# Paired substitutions in a minibinder against a DinB-like protein

The surface covered by this binder was a patchwork of a helix near the target's N-terminus, neighbouring loops and a stretch of strand, with aromatic rings lying among polar side chains and backbone groups. The target was a DinB-like domain-containing protein from Bacteroidota, and the binder was a helical miniprotein of 63 residues.

Target sequence: MKRPKKGEYAPFYEGYIKSVPPRGTAKGLLKKTFREAQQLFATLPEEKGDFAYQPGKWTIKQMLIHIIDAERVFAFRALWGIRADRAGLPGFNQDFWMEEAKVDQRSIKDLLKEWKAVRENTLCLLDQCTEAQSAFQITASNWKVSVRALFFIIIGHQLHHMKVLEERYLGNKQL

Starting binder: MGVEDLDETFADLSELEQSKFAKYMKKYYKKKYGGSSKNLTPNEIYEKLSKEELVEVLKEMLQ

In silico complex, binder last:
């Protein structure tokens, strides 16, 4: 799967796209980034899941739920594009979704099990996508986006949040 | 906020704010350049605006 060109995605995703390593396939990167993130989260004690580095910031569990929710949304948009559906898709309200996620009822271990299933579904969708279909575009949240951009956004969005986790939540002091 | 802060600010926008930006950007383009935007996508309008103009749109949206 080719990398998306500039203009195949809303500008807000430029940082995510640029953060995706230039070497490797989208499939290989989806597998590698998931494995590395899963390994990091699996080292955290469950009580760490309620930690936020300052008031008003997400806890670690809230960040993980957001990564999972966003992957589902981006993968669903990719499916619409693969099916050449021209209907516009809405954006999602991540703060409202977070309120209904009932974070306190979830463990890190449970969330990692859910995320594994979501990533496997994303990989299945990627595997069926042809090179021609990867260039199809849809409208989502009022912006045009290509199917291949959505897969690269899944990778880059995760990498962004993993960087925030390591730098702001975990720091060397947290180990 | 200046042009050098644009990418960082964009990375912090929610999906709803990103959608709102598309609306403000189209309004700005129509006001400044007339009705020639009817057949342009937000992605195309974004490429036609200067970084300074995009910062102005963002400031208006966030005020």
């Amino acid at each position: 799967m080719k990398r998306p060109k500039k203009g195949e995605y809303a500008p807000f995703y430029e940082g995510y796209i640029k953060s995706v390593p230039p070497r490797g396939t989208a499939k290989g990167l989806l597998k590698k980034t998931f494995r590395e993130a899963q390994q990091l989260f699996a080292t955290l004690p469950e009580e760490k899941g309620d930690f936020a580095y300052q008031p008003g910031k997400w806890t670690i569990k809230q960040m993980l739920i957001h990564i999972i929710d966003a992957e589902r949304v981006f993968a669903f948009r990719a499916l619409w594009g693969i099916r050449a559906d021209r209907a516009g898709l809405p954006g999602f309200n991540q703060d409202f979704w977070m309120e209904e996620a009932k974070v306190d009822q979830r463990s890190i271990k449970d969330l990692l099990k859910e995320w594994k299933a979501v990533r496997e579904n994303t990989l299945c969708l990627l595997d069926q996508c042809t090179e021609a279909q990867s260039a199809f575009q849809i409208t989502a949240s009022n912006w045009k986006v290509s199917v291949r951009a959505l897969f690269f956004i899944i990778i880059g969005h995760q990498l962004h949040h993993m960087k925030v986790l390591e730098e702001r939540y975990l720091g060397n002091k947290q180990l | 906020m200046g042009v050098e802060d644009l990418d960082e600010t964009f990375a912090d926008l929610s999906e709803l704010e990103q959608s709102k930006f598309a609306k403000y950007m189209k309004k700005y383009y129509k006001k400044k350049y007339g009705g020639s935007s009817k057949n342009l996508t937000p992605n195309e309008i974004y490429e036609k605006l200067s970084k300074e103009e995009l910062v102005e749109v963002l400031k208006e949206m966030l005020q």

All structures and binding outcomes here were computed, and none was measured. Each candidate was made from the best design so far, called the parent, and compared with it. Substitutions came in pairs, so the effect of either one alone could only be inferred.

## Candidate 1: Pro42 to Asn and Tyr46 to His

Owing to Pro42 to Asn and Tyr46 to His, the complex was predicted to strengthen. Both positions sat in the binder's third helix. Asn42 kept proline's contact with target Trp143 and added a hydrogen bond to the backbone of target Asn142, which proline's side chain could not offer. His46 lay against target Pro11 and Trp143, as tyrosine had.

Elsewhere, binder Asp7 gained a salt bridge to target Lys18 and contact with target Glu14, while the binder's second helix lost some hydrogen bonds to the target. This candidate became the parent.

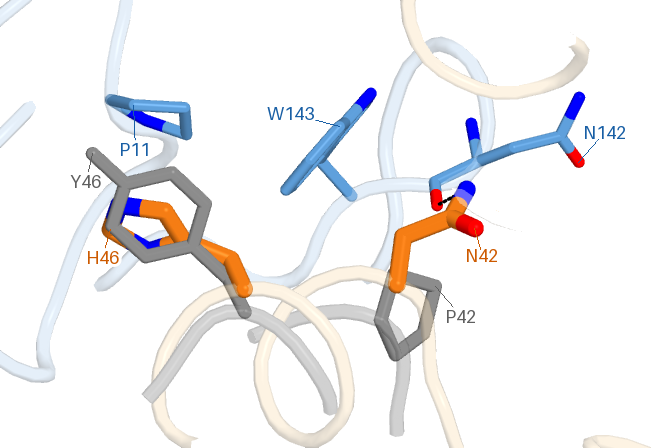
Pro42 to Asn and Tyr46 to His beside target Pro11, Asn142 and Trp143, with old side chains gray, new ones orange and target residues blue. Throughout, dashed lines are the polar contacts of just the one model drawn; a bond that most other predictions lack is treated as absent in the text.

## Candidate 2: Glu15 to Asp and Asn42 to Pro

The takeaway for Glu15 to Asp with Asn42 to Pro was that predicted binding deteriorated. In the second helix, the shorter acid kept the salt bridge to target Arg77 and the hydrogen bond to the backbone of target Phe92, and added bonds to target Ser141. Proline, however, gave up the bond to target Asn142, and binder Asp7 lost its new contacts. Those losses may have outweighed the gains.

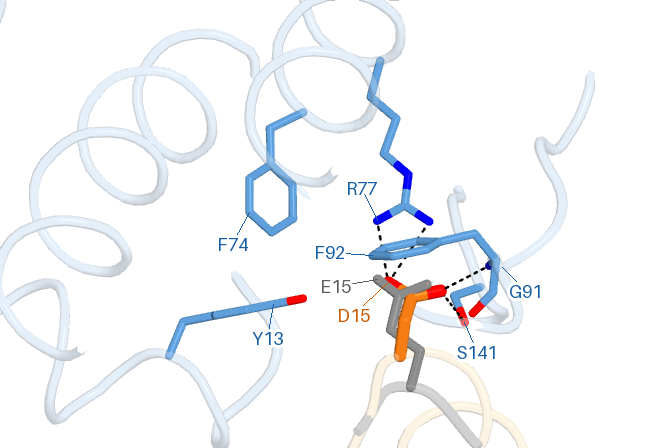
Glu15 to Asp near target Arg77, Gly91, Phe92 and Ser141.

## Candidate 3: Phe10 to Leu and Ala11 to Gly

The model output for Phe10 to Leu with Ala11 to Gly was impaired binding. In the first helix, Phe10 had covered target Pro11 and Phe12, whereas leucine reached only Phe12. Ala11 had rested on target Tyr16 and hydrogen-bonded to it through the backbone, but glycine merely grazed target Phe12. Reduced packing and glycine's low helix propensity were both plausible costs.

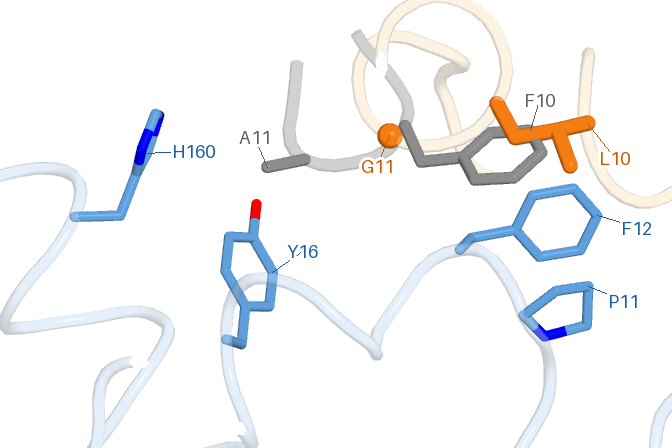
Phe10 to Leu and Ala11 to Gly with target Pro11, Phe12, Tyr16 and His160.

## Candidate 4: Phe21 to Arg and His46 to Ile

With Phe21 to Arg and His46 to Ile, the modelled complex weakened sharply. In the parent, Phe21 had touched target Phe12, and His46 had met target Pro11 and Trp143. The candidate could not be placed reliably, leaving its contacts unknown. Exchanging two flat rings for a charge and a branched chain probably suited this largely nonpolar patch poorly.

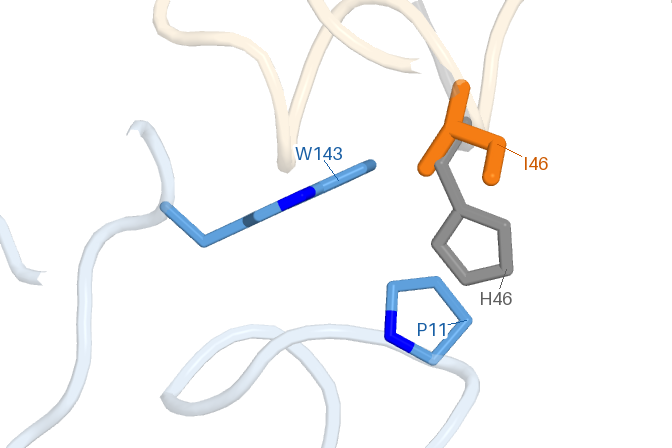
His46 to Ile beside target Pro11 and Trp143.

## Candidate 5: Phe10 to Ile and Asp12 to Gln

For Phe10 to Ile with Asp12 to Gln, the upshot was poorer predicted binding. Like leucine, isoleucine held on to target Phe12 but missed target Pro11, suggesting that a ring spanned the pair more readily. Gln12 found no lasting partner, where Asp12 had hydrogen-bonded to target His160. Binder Asp7 also lost its salt bridge.

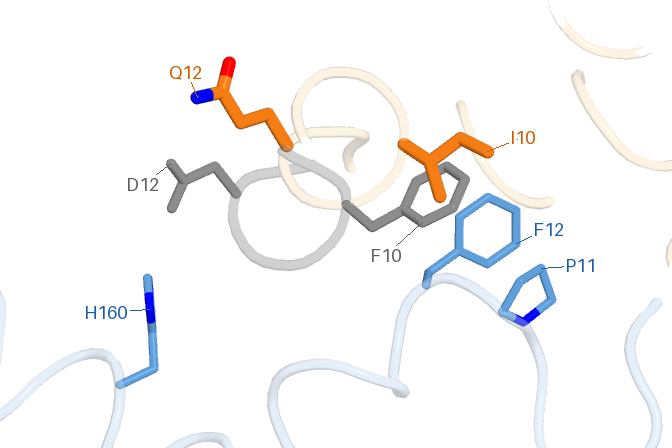
Phe10 to Ile and Asp12 to Gln with target Pro11, Phe12 and His160.

## Candidate 6: Ser14 to Leu and Lys51 to Gln

For Ser14 to Leu with Lys51 to Gln, the model returned severely impaired binding. Leu14 touched target Gln94 just as serine had, and Gln51, in the fourth helix, removed a positive charge close to target Lys6, which would ordinarily help. The contacts did not explain the drop. Serine may have helped shape the loop between the binder's first two helices.

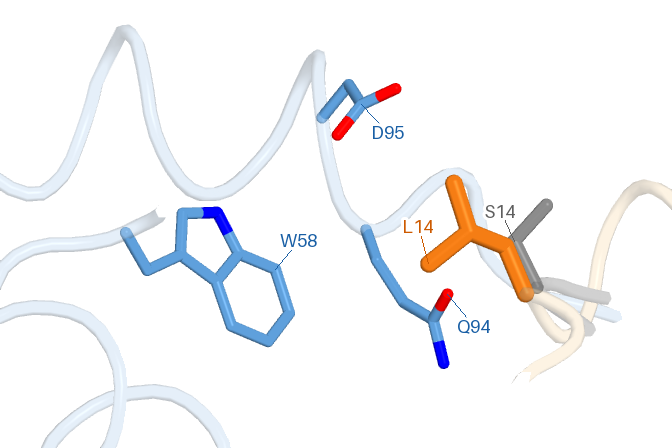
Ser14 to Leu near target Trp58, Gln94 and Asp95.

## Candidate 7: Ala11 to Ile and Gln18 to Ile

Owing to Ala11 to Ile and Gln18 to Ile, the complex was predicted to weaken. Ile11 spread over target Gly15, Tyr16 and His160 but lacked alanine's backbone hydrogen bond. Ile18 kept glutamine's contact with target Phe12 and also reached target Tyr13, Ser141 and Trp143. Meanwhile, binder Asp7 and Asp12 lost their polar links, so the extra bulk may have unseated the first helix.

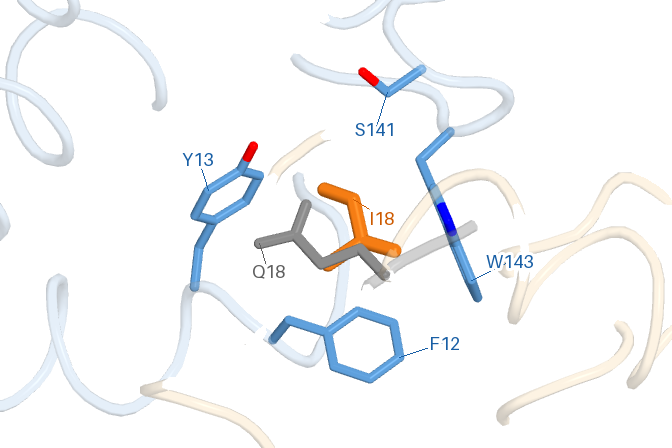
Gln18 to Ile among target Phe12, Tyr13, Ser141 and Trp143.

## Candidate 8: Phe10 to Tyr and Leu16 to Ile

The takeaway for Phe10 to Tyr with Leu16 to Ile was that predicted binding held about steady. Tyr10 covered target Pro11 and Phe12 as phenylalanine had, and Ile16 took over leucine's contact with target Asn93. Both conservative substitutions appeared tolerated, but neither was carried forward.

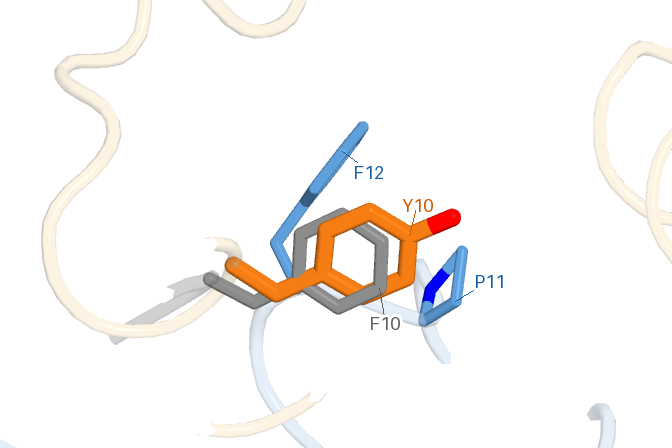
Phe10 to Tyr against target Pro11 and Phe12.

## Candidate 9: Glu15 to Tyr and Leu16 to Asn

The model output for Glu15 to Tyr with Leu16 to Asn was improved binding. Tyr15 surrendered the salt bridge to target Arg77 and the hydrogen bond to target Phe92, and instead lay along the target loop at Gly91, Phe92 and Asn93. Asn16 only brushed target Asn93, where leucine had packed.

A broad ring may have suited this loop better than an acid, which pays heavily to shed its water. Binder Phe21 also gained contact with target Trp143, and binder Thr41 with target Lys144. This candidate became the parent.

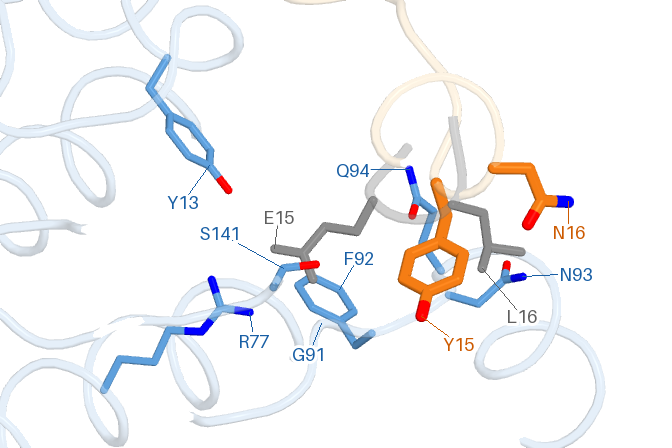
Glu15 to Tyr and Leu16 to Asn near target Arg77, Gly91, Phe92 and Asn93.

## Candidate 10: Gln18 to Met and Thr41 to Ser

With Gln18 to Met and Thr41 to Ser, the computed complex became much weaker. Gln18 had leaned on target Phe12, and Thr41, in the loop before the third helix, on target Lys144. The pair removed a polar amide and a methyl group, but no dependable binding arrangement emerged to show which mattered.

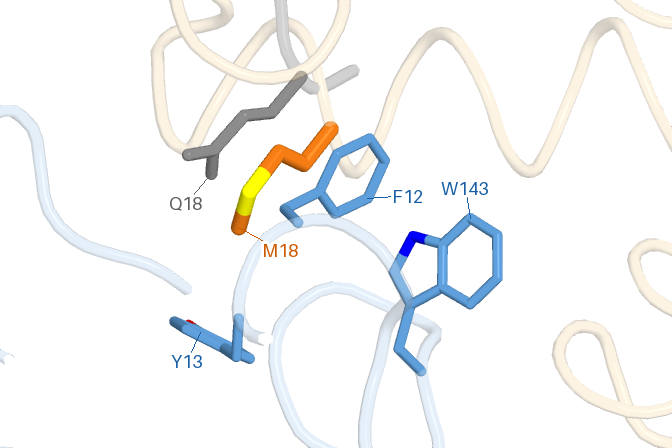
Gln18 to Met with target Phe12, Tyr13 and Trp143.

## Candidate 11: Tyr15 to Ser and Gln18 to Ile

The upshot of Tyr15 to Ser with Gln18 to Ile was a steep fall in predicted binding. The binder's placement was too uncertain to read contacts from. Serine was presumably too small to replace tyrosine along target Gly91, Phe92 and Asn93, and isoleucine in place of glutamine beside target Phe12 had already featured in one setback.

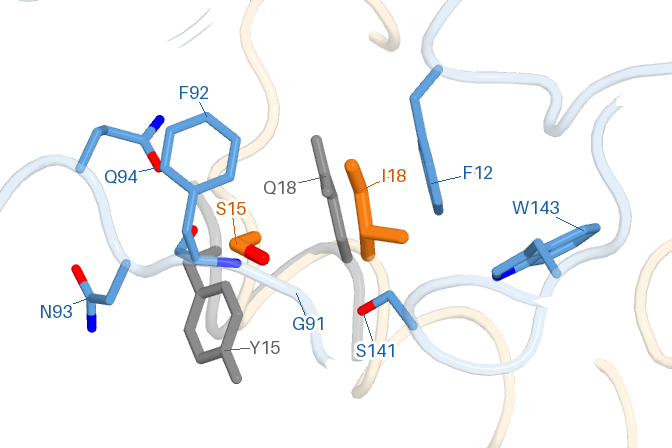
Tyr15 to Ser and Gln18 to Ile, laid onto the parent's pose, near target Phe12, Gly91, Phe92, Asn93 and Trp143.

## Candidate 12: Asp12 to Met and Asn43 to Ala

For Asp12 to Met with Asn43 to Ala, the model reported greatly impaired binding. Asn43, in the third helix, had hydrogen-bonded to the backbones of target Gly7 and Lys144, bridging two separate segments. Alanine had no amide for this and only skimmed target Pro11.

The binder adopted a different pose, in which Met12 engaged target Phe74 and Phe92, whereas Asp12 had just grazed target His160. Either a lost anchor or a competing hydrophobic contact could have driven the shift.

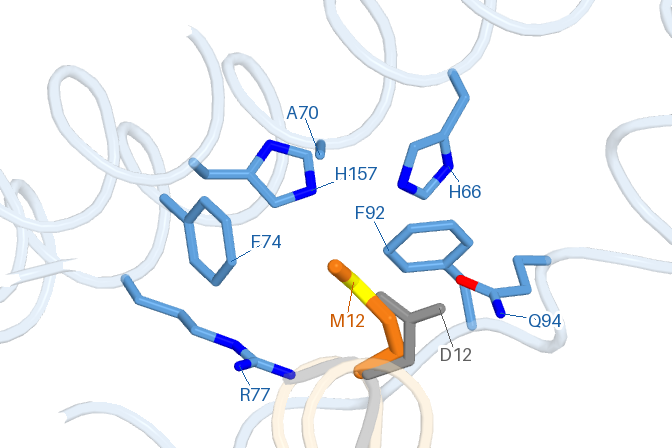
Asp12 to Met, with the old binder laid onto the new pose, near target Phe74, Arg77 and Phe92.

## Candidate 13: Tyr15 to Asp and Asn42 to Ala

Owing to Tyr15 to Asp and Asn42 to Ala, the modelled complex weakened. Asp15 formed a salt bridge to target Arg77 and hydrogen bonds to target Phe92 and Ser141, but covered less of the loop than tyrosine. Ala42 stayed on target Trp143 without bonding to target Asn142, and binder Asp7 lost packing against the target helix. The new polar contacts apparently did not compensate.

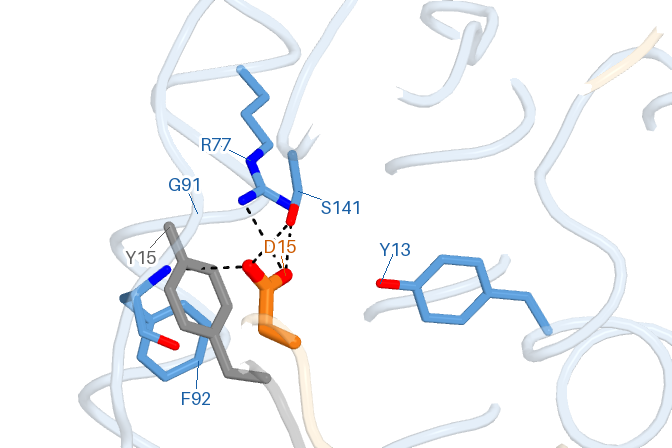
Tyr15 to Asp, with the old binder laid onto the new pose, near target Arg77, Phe92 and Ser141.

## Candidate 14: Ser19 to Ile and Phe21 to Tyr

The takeaway for Ser19 to Ile with Phe21 to Tyr was that predicted binding improved. In the second helix, neither serine nor isoleucine at position 19 held a consistent target contact, and Tyr21 met target Phe12 and Trp143 as phenylalanine had. Binder Ala11 even lost its backbone hydrogen bond to target Tyr16, so the contacts left the gain unexplained. This candidate became the parent.

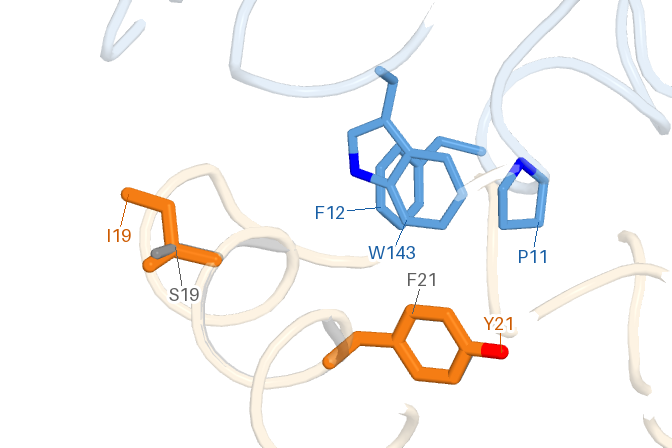
Ser19 to Ile and Phe21 to Tyr with target Pro11, Phe12 and Trp143.

## Candidate 15: Tyr15 to Glu and Asn42 to Ala

The model output for Tyr15 to Glu with Asn42 to Ala was strongly impaired binding. Glutamate recovered its original links to target Arg77 and Phe92 but gave up tyrosine's packing on target Gly91 and Asn93. Ala42 again lacked the bond to target Asn142, and neighbouring binder Asn43 lost its bond to target Gly7. Two parts of the interface seemed to loosen together.

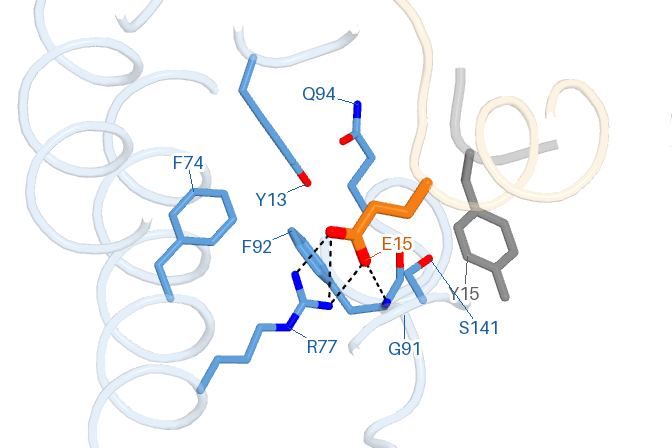
Tyr15 to Glu near target Arg77, Gly91, Phe92 and Ser141.

## Candidate 16: Tyr15 to Asp and His46 to Tyr

With Tyr15 to Asp and His46 to Tyr, the complex was predicted to weaken greatly. Asp15 held only target Phe92, this time with no salt bridge. Tyr46 kept histidine's partners, target Pro11 and Trp143, but binder Tyr21 lost contact with that tryptophan. The larger ring may have disturbed the packing there, adding to the cost at position 15.

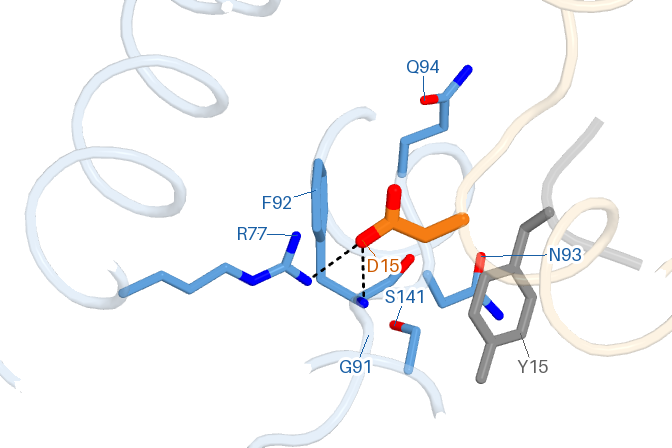
Tyr15 to Asp near target Arg77, Gly91, Phe92 and Asn93.

## Candidate 17: Gln18 to Ala and Asn43 to His

For Gln18 to Ala with Asn43 to His, the upshot was far poorer predicted binding. No trustworthy pose was found. Alanine shortened a side chain that had reached target Phe12, and histidine's bulkier ring probably could not reproduce asparagine's bonds to the backbones of target Gly7 and Lys144.

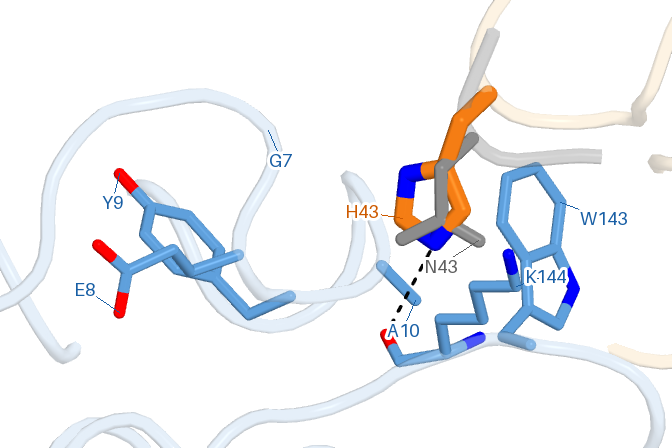
Asn43 to His beside target Gly7, Tyr9, Trp143 and Lys144.

## Candidate 18: Phe10 to Leu and His46 to Phe

For Phe10 to Leu with His46 to Phe, the model gave much weaker binding. Leu10 still touched target Pro11 and Phe12 this time, and Phe46 still touched target Pro11 and Trp143, so their own contacts explained little. Binder Asp7 lost packing on target Lys18, and binder Tyr21 again came off target Trp143, consistent with a larger ring at position 46 disrupting its surroundings.

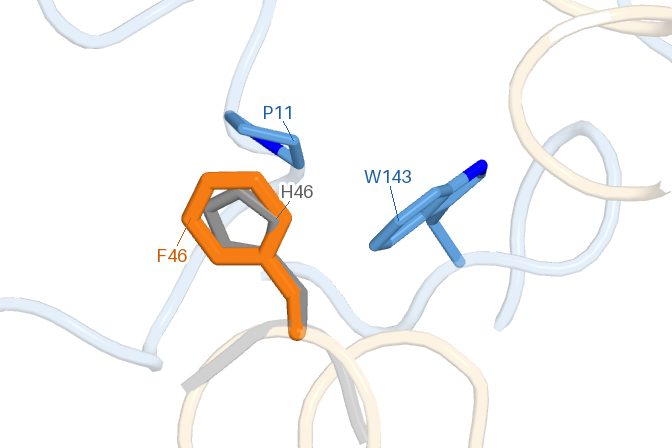
His46 to Phe against target Pro11 and Trp143.

## The final design

Candidate 14 was the best overall, with a confidently modelled interface and far better predicted binding than the start. It carried Glu15 to Tyr, Leu16 to Asn, Ser19 to Ile, Phe21 to Tyr, Pro42 to Asn and Tyr46 to His.

Final binder: MGVEDLDETFADLSYNEQIKYAKYMKKYYKKKYGGSSKNLTNNEIHEKLSKEELVEVLKEMLQ

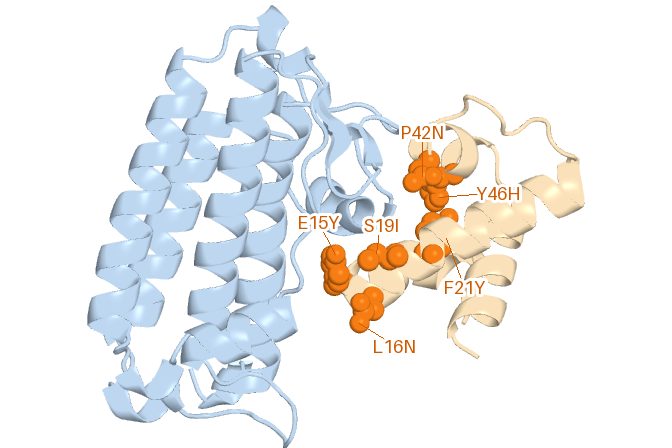
The whole final complex, with the target pale blue, the binder pale orange and side chains that differ from the start as orange spheres.

## What this target wanted from a binder

The predictions favored rings around target Pro11, Phe12 and Trp143: Phe or Tyr at binder positions 10 and 21, and the compact His at 46, supported by binder Leu13 and Met25. Along the target loop from Gly91 to Asn93, they favored Tyr at binder position 15 over an acid, even one paired with target Arg77.

The favored polar anchors were binder Asn42 and Asn43, whose amides bonded to the target backbone, and binder Asp7, opposite target Lys18. The best design also kept a small Ala at position 11 and Gln at 18, and every candidate replacing either fared worse.

The substitutions to avoid, bearing in mind that none was tested alone, were aliphatic residues at binder position 10, Arg at 21, Ile or larger rings at 46, the pairing of Leu14 with Gln51, and removal of either anchoring asparagine. Extra contacts at one position often came with losses elsewhere, so the predictions favored side chains that fitted their own patch while leaving the rest of the interface largely seated.